# Replacements in an antibody Fv against gacHH

The target is Rho GTPase-activating protein gacHH from Dictyostelium discoideum, and the sequence used may be a single domain of it.

Target sequence: SNKESLPFRRDVIEKVINHLRENSLDTEGIFRLSGNMESVRGIVKSFAHGEPNLSFEVHNISNALKHYLRSLDPPLIPYEFFLMLLDARKNEDAETIRNIFWKIPSDNRVVLTLLVDLMVKISENSNVNKMNSKNLSIVFGPTILKPRTPTLDRMALMTETQLQCGIIQTFIEDFHYIF

Starting antibody Fv: VH: EVQLVESGGDLVQPGGSLRLSCAASGFTFSSYWMNWVRQAPGKGLEWVSFISSDSSTIYYADSVKGRFTISRDNAKKSLYLQMTSLRAEDTAVYYCARGDYEYFDLWGQGTLVTVSS VL: EIVMTQSPATLSVSPGERATLSCRASQSVGSNLAWYQQKPGQAPRRLIYGASTRATGIPARFSGSGSGTEFTLTISSLQSEDFAIYYCQQYYDWPPTFGGGTKVEIK

Folding the sequences together gives this model.
Amino acid sequence: SNKESLPFRRDVIEKVINHLRENSLDTEGIFRLSGNMESVRGIVKSFAHGEPNLSFEVHNISNALKHYLRSLDPPLIPYEFFLMLLDARKNEDAETIRNIFWKIPSDNRVVLTLLVDLMVKISENSNVNKMNSKNLSIVFGPTILKPRTPTLDRMALMTETQLQCGIIQTFIEDFHYIF
Amino acid sequence: EVQLVESGGDLVQPGGSLRLSCAASGFTFSSYWMNWVRQAPGKGLEWVSFISSDSSTIYYADSVKGRFTISRDNAKKSLYLQMTSLRAEDTAVYYCARGDYEYFDLWGQGTLVTVSS
Amino acid sequence: EIVMTQSPATLSVSPGERATLSCRASQSVGSNLAWYQQKPGQAPRRLIYGASTRATGIPARFSGSGSGTEFTLTISSLQSEDFAIYYCQQYYDWPPTFGGGTKVEIK
Repeated sequence: SNKESLPFRRDVIEKVINHLRENSLDTEGIFRLSGNMESVRGIVKSFAHGEPNLSFEVHNISNALKHYLRSLDPPLIPYEFFLMLLDARKNEDAETIRNIFWKIPSDNRVVLTLLVDLMVKISENSNVNKMNSKNLSIVFGPTILKPRTPTLDRMALMTETQLQCGIIQTFIEDFHYIF
Repeated sequence: EVQLVESGGDLVQPGGSLRLSCAASGFTFSSYWMNWVRQAPGKGLEWVSFISSDSSTIYYADSVKGRFTISRDNAKKSLYLQMTSLRAEDTAVYYCARGDYEYFDLWGQGTLVTVSS
Repeated sequence: EIVMTQSPATLSVSPGERATLSCRASQSVGSNLAWYQQKPGQAPRRLIYGASTRATGIPARFSGSGSGTEFTLTISSLQSEDFAIYYCQQYYDWPPTFGGGTKVEIK
């Protein structure tokens, strides 16, 4: 693969999320609609270098954030939490999901809180932007919650995807309980 | 003109395989979530499969899990359904459907798959 | 999964009259409900989304109402082109599911 893992930069992610909070809540299809791929790649490079360039149309910024988060290794939710969260979701156990969240390292928790809060704000305005909690969970489930070793079993992969998305949906819908 | 055109439906034996295609035109295909929905002759509509715009999220109906594979090629503006281990109950018209959120705002005219011995 | 039940299965109506079609969900779906029209030999066409919002280009005689578990599609003055099968579909939870359809036919 020609993809490289990117460094986790808390301060960059915070700036990008704050920019989106101020500029995207009324944007139709935010995080769902495509950006210009060349622009998106350039913006992702600026994130990786610690100097985020936010002088672009908002869809390019949102797509760049998705690509940046997808490229983190380890992911935003560290690998060791993957199976625990999936099991808790399978059992519909929001209390355990909350307990697991608070065990995640401090910097990752702050970024995850800001990201999910942005998703909550977007979903509360879904009549305008057309992105509800379920739609946002489809975008972010595989993006921020990944196994260390991806399964080759197609049936298991489909189950994992449903649970990954379900966890993000739980984060959004039960935000005030979990965070 | 904004349209979806399915192809690849055929008569196949039980246990056989078939690949359906859907060609999109007149809209930015890469921005849309896509679905397959089927309709058995004289019956109602049944959702079959979903794929997100960048293929990162894929879902299947329980009735087809493990036998069908959805995929897309955004450069070719095309959606695909690879079907294997076909059964008589898979006999249906298969529609390509564009997702506006989780409801379907654009449909093709369908392609008929018949599974019989 | 959420079961959608449509009634009646068949509705016989004279042109110019009002048709009222019902859709019930096995659990609350809020306003996450769409209605489709399907004519013989054709693909479905979206009429209503969000329980009550008409899609672009859909005539004003089509109206949707309801929330939660009970939904209604009303055709206020049936035209000859309105004789078709109508399906409701929930998009509240995964997987999306359709009702069994209501066939509206000439009385």

The target site combines helical residues (Lys134, Asn135, Ile138, Val139, Pro142, Arg154, Met158, Thr161, Gln162, Cys165, Gln169, Glu173) with loop residues (Glu28, Gly29, Arg32, Leu33, Ser34, Lys130, Met131, Asn132).

The structures and effects on binding are a model's plausible estimates, and none has been measured. Binder residues are marked heavy or light and numbered sequentially along each chain. Each trial alters the parent sequence, meaning the best design so far.

## Trial 1: heavy S53E + heavy Y59N

What follows from adding an acid and removing an aromatic ring in CDR-H2?

Prediction: Predicted affinity stays equally poor. Neither the starting design nor the variant can be placed reliably on the target, so there are no contacts to compare.

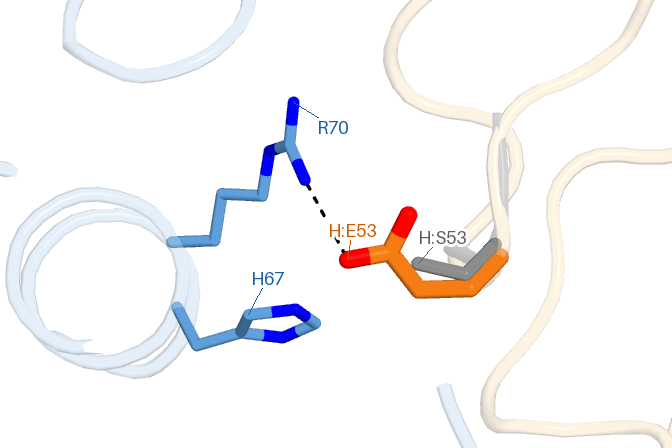
Heavy S53E near target His67 and Arg70, with the old binder overlaid on the new pose, the old side chain gray, the new one orange and target residues blue. The close-ups each come from a single predicted structure, whose polar contacts are dashed; the text follows the consensus of the predictions, so the two can differ.

## Trial 2: heavy W33N + heavy T57M + heavy D100E

What happens when all three heavy-chain loops change together?

Prediction: Predicted affinity remains as low as before. The binding orientation is still uncertain, leaving no structural explanation.

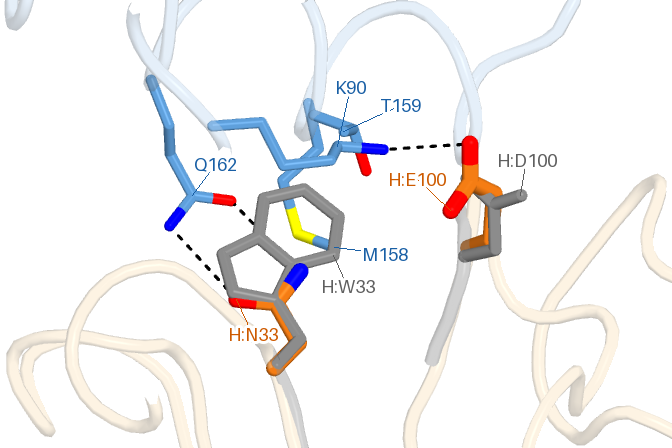
Heavy W33N + heavy D100E, with target Lys90, Met158, Thr159 and Gln162.

## Trial 3: heavy S53E + heavy S56D + heavy Y101W

How does a more acidic CDR-H2 fare alongside a larger ring in CDR-H3?

Prediction: There is no change in predicted affinity. The Fv still lacks a dependable position on the target.

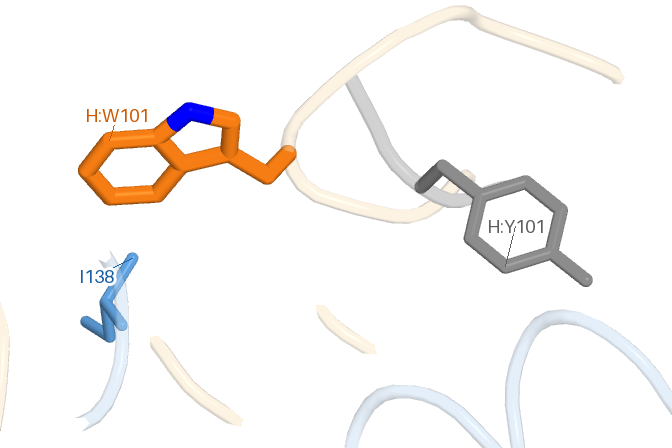
Heavy Y101W beside target Ile138.

## Trial 4: heavy S52Y + heavy Y101W

What if the same tryptophan is paired with a tyrosine in CDR-H2?

Prediction: The pair leaves predicted affinity just as weak. No trustworthy arrangement emerges, and the starting design remains the parent sequence.

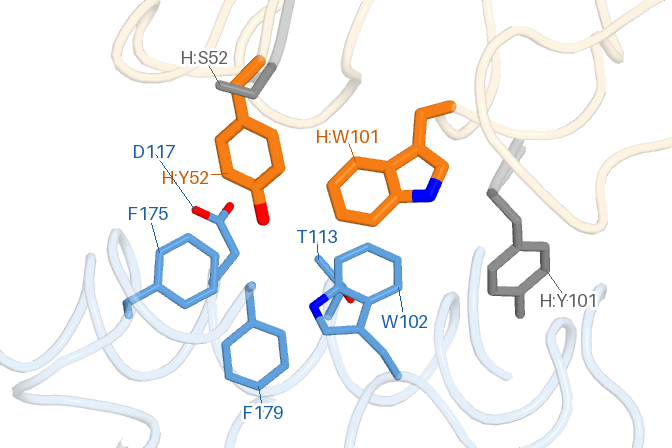
Heavy S52Y + heavy Y101W, with target Trp102, Thr113, Asp117, Phe175 and Phe179.

## Trial 5: heavy S53D + heavy T57V + heavy Y101W

What if the tryptophan comes with an aspartate and a valine in CDR-H2?

Prediction: Predicted affinity increases, and this becomes the parent sequence. The Fv now has a credible pose, with heavy Val57 nestled against target Ile138, Pro142, Thr161 and Cys165. Heavy Trp101 rests on target Lys134, while heavy Asp53 only grazes target Arg32, Ser34 and Lys66.

Valine has threonine's shape with a methyl in place of the hydroxyl, which plausibly suits this largely nonpolar patch. No replacement is isolated here, though trials 3 and 4 suggest that the tryptophan is not sufficient.

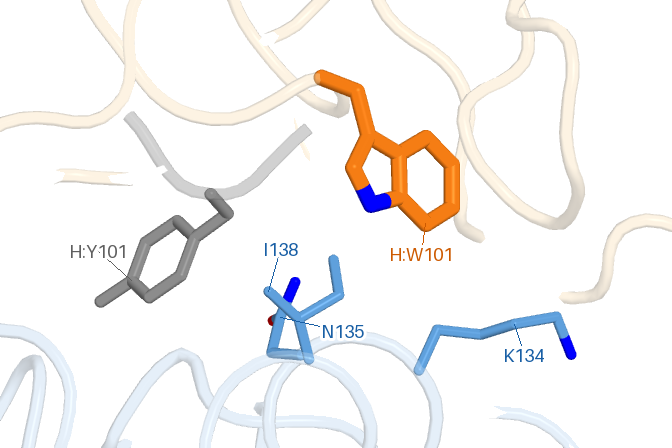
Heavy Y101W, with target Lys134, Asn135 and Ile138.

## Trial 6: heavy W101E

How does glutamate compare with the newly introduced tryptophan?

Prediction: Predicted affinity is about the same, and the parent sequence stays. Heavy Trp101 lies against target Lys134, where an acid might seem attractive, but with glutamate the pose becomes uncertain. The contacts do not explain why this costs so little.

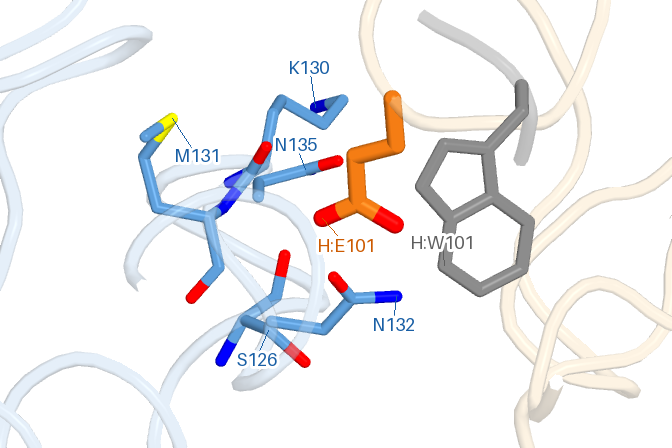
Heavy W101E, with target Ser126, Lys130, Met131, Asn132 and Asn135.

## Trial 7: heavy F50V + heavy S52M + heavy V57R

What comes of shrinking one CDR-H2 side chain and lengthening two others?

Prediction: Predicted affinity decreases. In the parent sequence, heavy Phe50 and heavy Val57 press against target Ile138, which heavy Ser52 brushes. The variant has no reliable placement, perhaps because it removes a ring and puts a long, charged arginine at a nonpolar patch.

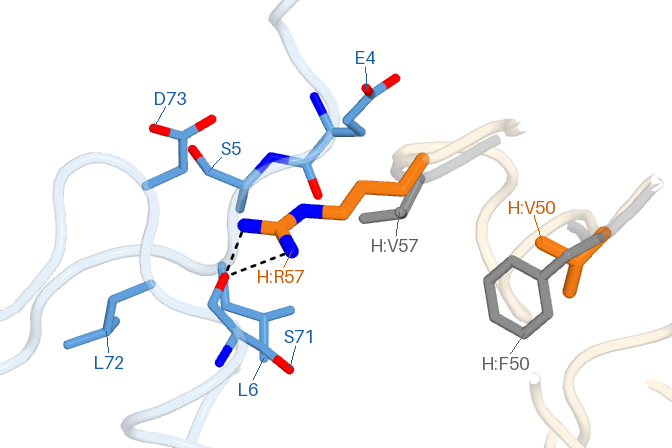
Heavy F50V + heavy V57R, with target Glu4, Ser5, Leu6, Ser71, Leu72 and Asp73.

## Trial 8: heavy I58Y + heavy G99D + light N32D

How does the design respond to a tyrosine and two aspartates?

Prediction: The result is an increase in predicted affinity, and all three replacements carry forward. Heavy Tyr58 leans on target Arg154 and Met158, whereas isoleucine only skims the methionine. Heavy Asp99 turns a marginal contact with target Arg32 into a salt bridge and a backbone hydrogen bond. Light Asp32, like the asparagine, just reaches target Asn132.

Elsewhere, heavy Asp100 gains a salt bridge to target Lys130. At target Lys134, a backbone hydrogen bond from light Tyr91 and packing by light Trp94 replace packing by heavy Trp101 and light Asp93. Heavy Trp33 leaves target Val139. Matching acids to basic target loops may contribute, but the credit cannot be divided.

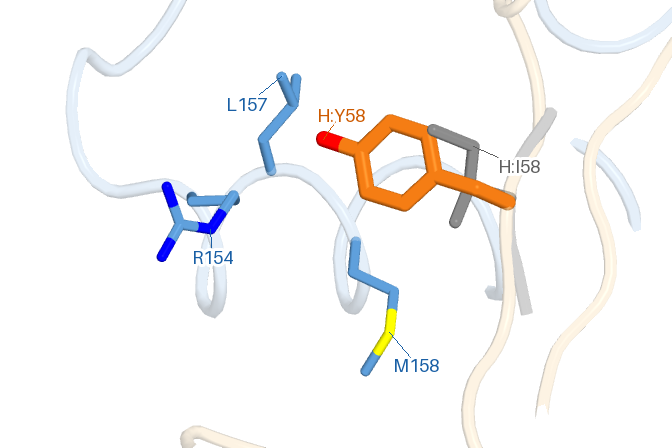
Heavy I58Y, with target Arg154, Leu157 and Met158.

## Trial 9: heavy V57L + heavy D99Y + heavy W101Y

What do a leucine in CDR-H2 and two tyrosines in CDR-H3 do?

Prediction: Predicted affinity decreases sharply. The pose becomes unreliable, putting in doubt the helical packing at heavy position 57 and the contact of heavy position 101 with target Lys130. Tyrosine cannot reproduce the salt bridge from heavy Asp99 to target Arg32, and leucine may fit less well than valine. Any of the three could be responsible.

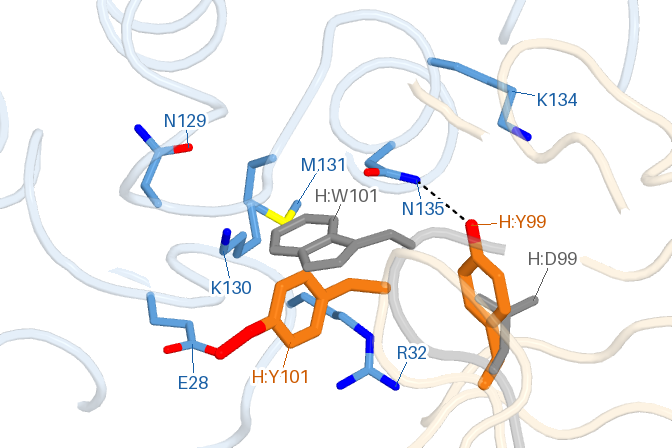
Heavy D99Y + heavy W101Y, with target Glu28, Arg32, Lys130, Met131 and Lys134.

## Trial 10: heavy D54W + light Y49W + light Y92Q

What is the effect of a tryptophan in each chain and a glutamine in CDR-L3?

Prediction: Together they decrease predicted affinity. Heavy Asp54 gives up its salt bridge to target Arg70, and the tryptophan finds no lasting partner. Light Trp49 sits against target Lys130 as the tyrosine does, and light position 92 stays peripheral. Heavy Trp33 regains target Val139, but heavy Tyr58 loses target Met158. The added bulk apparently offers little in return.

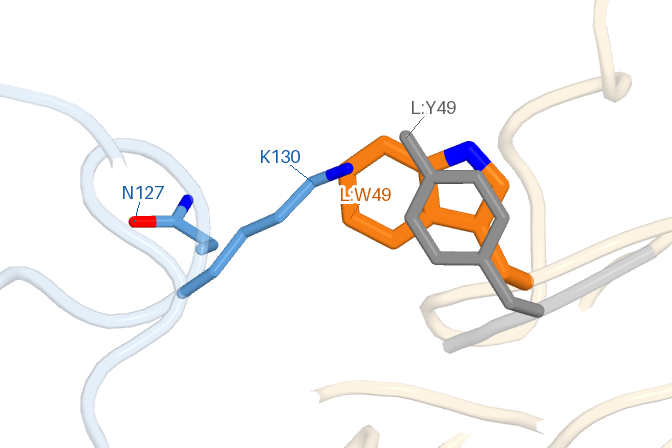
Light Y49W, with target Asn127 and Lys130.

## Trial 11: heavy S31T + heavy Y58I + heavy D100E

What happens when isoleucine returns along with two conservative replacements?

Prediction: Predicted affinity increases slightly, giving a new parent sequence. Heavy Glu100 makes a backbone hydrogen bond to target Arg32 instead of the aspartate's salt bridge to target Lys130. Heavy Thr31 loses serine's hydrogen bond to target Ser34, and heavy Ile58 loses tyrosine's packing against target Arg154 and Met158.

Gains nearby may outweigh these losses: heavy Trp33 meets target Val139, heavy Trp101 meets target Glu28, and heavy Glu102 hydrogen-bonds to the backbone of target Asn135.

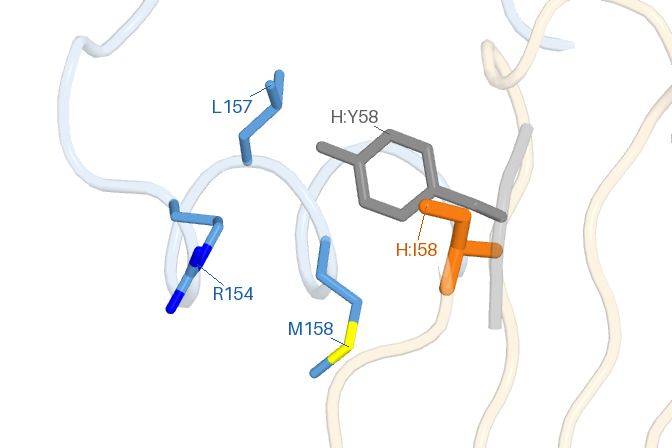
Heavy Y58I, with target Arg154, Leu157 and Met158.

## Trial 12: heavy E100K + light G30R + light G50D

How does a charge reversal combine with two new light-chain charges?

Prediction: Predicted affinity hardly moves, so the parent sequence stands. Heavy Lys100 loses the backbone hydrogen bond to target Arg32, while light Asp50 forms a salt bridge to target Lys130 that glycine cannot. These effects may cancel. Light position 30 has no stable contact either way.

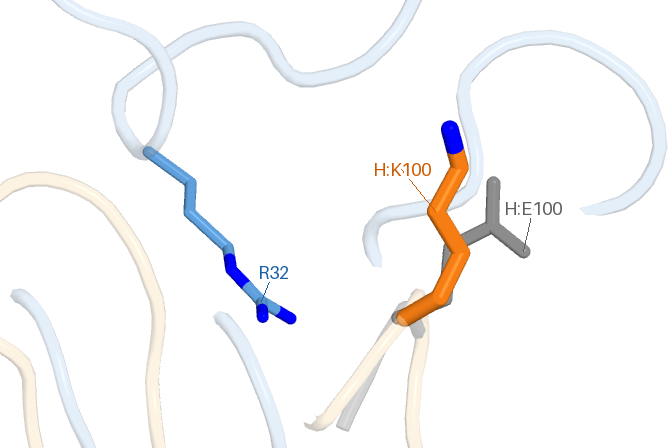
Heavy E100K beside target Arg32.

## Trial 13: heavy F50V + heavy E102R + light D32H

What follows from replacing two acids and a phenylalanine?

Prediction: There is a large decrease in predicted affinity, and the pose is no longer dependable. In the parent sequence, heavy Glu102 forms a salt bridge with target Lys134 and hydrogen bonds with target Asn135. Light Asp32 hydrogen-bonds to target Asn132, and heavy Phe50 covers target Ile138. Arginine would plausibly be repelled by the target lysine, although the other replacements may matter too.

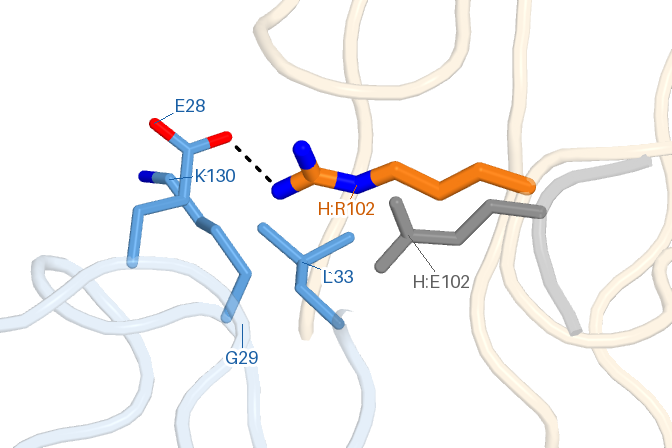
Heavy E102R, with target Glu28, Gly29, Leu33 and Lys130.

## Trial 14: heavy F50W + light G30K

How does a larger CDR-H2 ring fare with a lysine in CDR-L1?

Prediction: Predicted affinity is essentially unchanged, and neither replacement is kept. Heavy Trp50 preserves the packing against target Ile138, and light Lys30 stays unengaged. Heavy Ile58 gains contacts with target Met158 and Gln162. Possibly offsetting this, heavy Trp33 loses target Val139, heavy Val57 loses target Pro142, and heavy Asp99 loses its salt bridge to target Arg32.

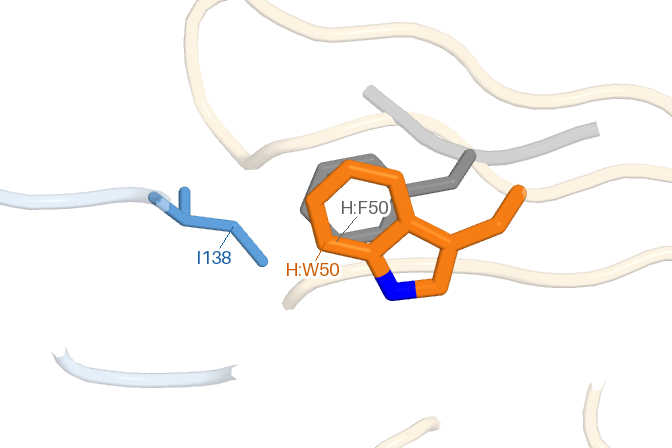
Heavy F50W beside target Ile138.

## Trial 15: heavy S52Y + heavy E100R + light Y91Q

What if one tyrosine is added, another removed and a charge reversed?

Prediction: Predicted affinity decreases greatly, with no convincing placement for the variant. In the parent sequence, heavy Glu100 makes a backbone hydrogen bond to target Arg32, heavy Ser52 grazes target Ile138, and light Tyr91 skims target Asn132 and Lys134. Crowding by heavy Tyr52 is one possible cause. Charge reversal alone seems less likely, since lysine at heavy position 100 is tolerated in trial 12.

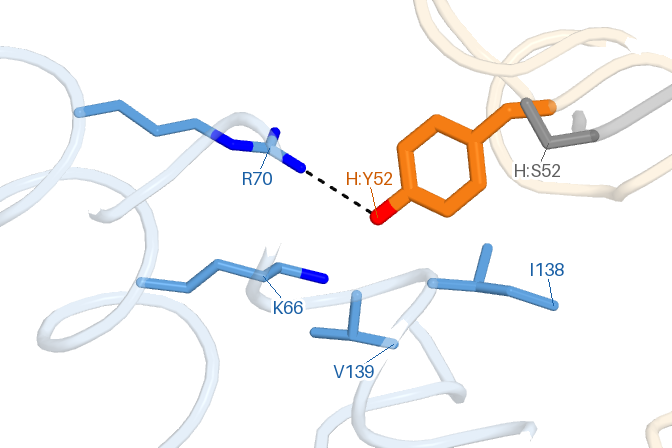
Heavy S52Y, with target Lys66, Arg70, Ile138 and Val139.

## Trial 16: heavy D54S + heavy S55G + light G30R

What comes of trimming CDR-H2 side chains and adding an arginine to CDR-L1?

Prediction: A slight increase in predicted affinity makes this the parent sequence. None of these positions contacts the target consistently before or after, but heavy Ile58 gains a backbone hydrogen bond to target Gln162. Glycine might let the loop settle differently, though the contacts do not establish a cause.

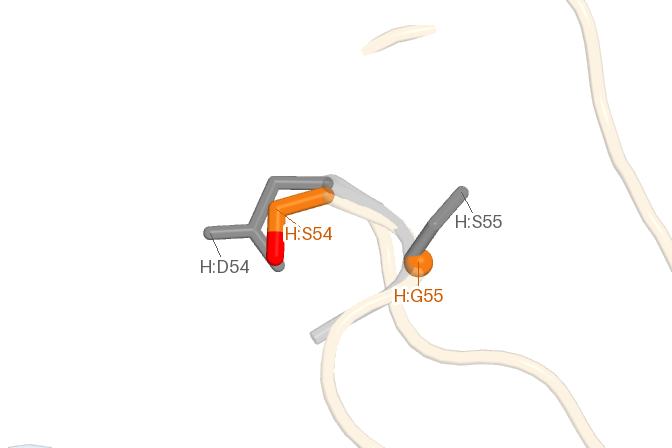
Heavy D54S + heavy S55G, with no target residue near enough to draw.

## Trial 17: heavy N35H + light G50Y

What does a new ring in each chain do?

Prediction: Predicted affinity stays roughly level, and the parent sequence is retained. Heavy position 35 remains without a steady partner. Light Tyr50 adds packing against target Asn127, perhaps balanced by heavy Glu102 losing its hydrogen bond to target Asn132.

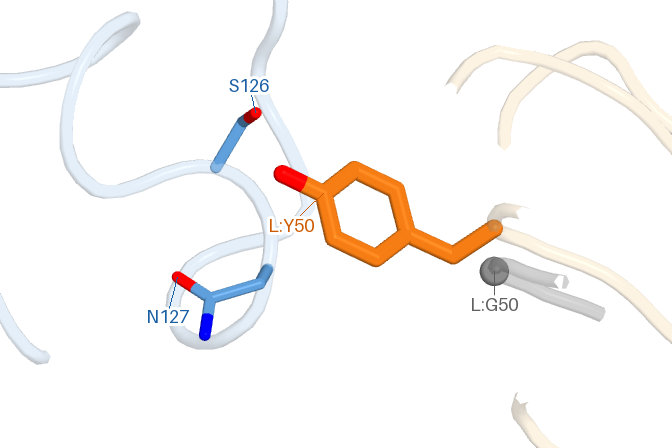
Light G50Y, with target Ser126 and Asn127.

## Trial 18: light G50D

How does the aspartate from trial 12 behave by itself?

Prediction: Predicted affinity decreases slightly, so glycine stays. Light Asp50 again forms a salt bridge with target Lys130. However, heavy Trp101 loses target Met131, and heavy Glu102 loses its hydrogen bonds to target Asn132 and the backbone of target Asn135. The new charge pair seems to come at the expense of the CDR-H3 fit.

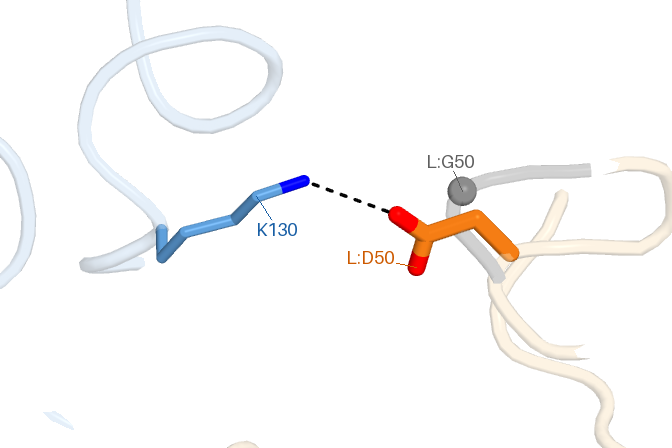
Light G50D beside target Lys130.

## The resulting design

The best design comes from trial 16. It differs from the start by heavy S31T + S53D + D54S + S55G + T57V + G99D + D100E + Y101W and light G30R + N32D. Its predicted affinity is far higher, and its interface is modelled with moderate confidence.

Final sequence: VH: EVQLVESGGDLVQPGGSLRLSCAASGFTFSTYWMNWVRQAPGKGLEWVSFISDSGSVIYYADSVKGRFTISRDNAKKSLYLQMTSLRAEDTAVYYCARDEWEYFDLWGQGTLVTVSS VL: EIVMTQSPATLSVSPGERATLSCRASQSVRSDLAWYQQKPGQAPRRLIYGASTRATGIPARFSGSGSGTEFTLTISSLQSEDFAIYYCQQYYDWPPTFGGGTKVEIK

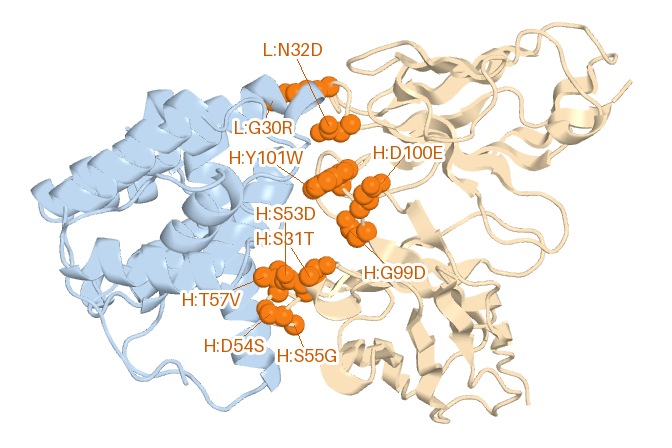
The whole final complex, with the target pale blue, the binder pale orange and side chains that differ from the start as orange spheres.

## What this target wants from a binder

The predictions favor nonpolar packing on the target helices. Compact heavy Val57 fits among target Ile138, Pro142, Thr161 and Cys165, while aromatic heavy Trp33 and heavy Phe50 also cover target Ile138. Heavy Ile58, Tyr59 and Tyr60 extend this surface toward target Met158 and Gln162, and heavy Thr69 hydrogen-bonds to target Arg154.

Toward the target loops, they favor a large aromatic flanked by acids. Heavy Trp101 spans target Glu28, Gly29, Arg32, Leu33, Lys130 and Met131, and heavy Asp99 and Glu100 make backbone hydrogen bonds to target Arg32. Heavy Glu102 hydrogen-bonds to target Asn132 and Asn135, supported by light Asp32 at target Asn132 and light Trp94 at target Lys134.

The predictions disfavor combinations that lengthen heavy Val57, enlarge heavy Ser52, shrink heavy Phe50 or remove the acid at heavy position 99 or 102, although none of these changes is tested alone. They also give no reward for new contacts at light position 50 when existing CDR-H3 contacts are lost in exchange.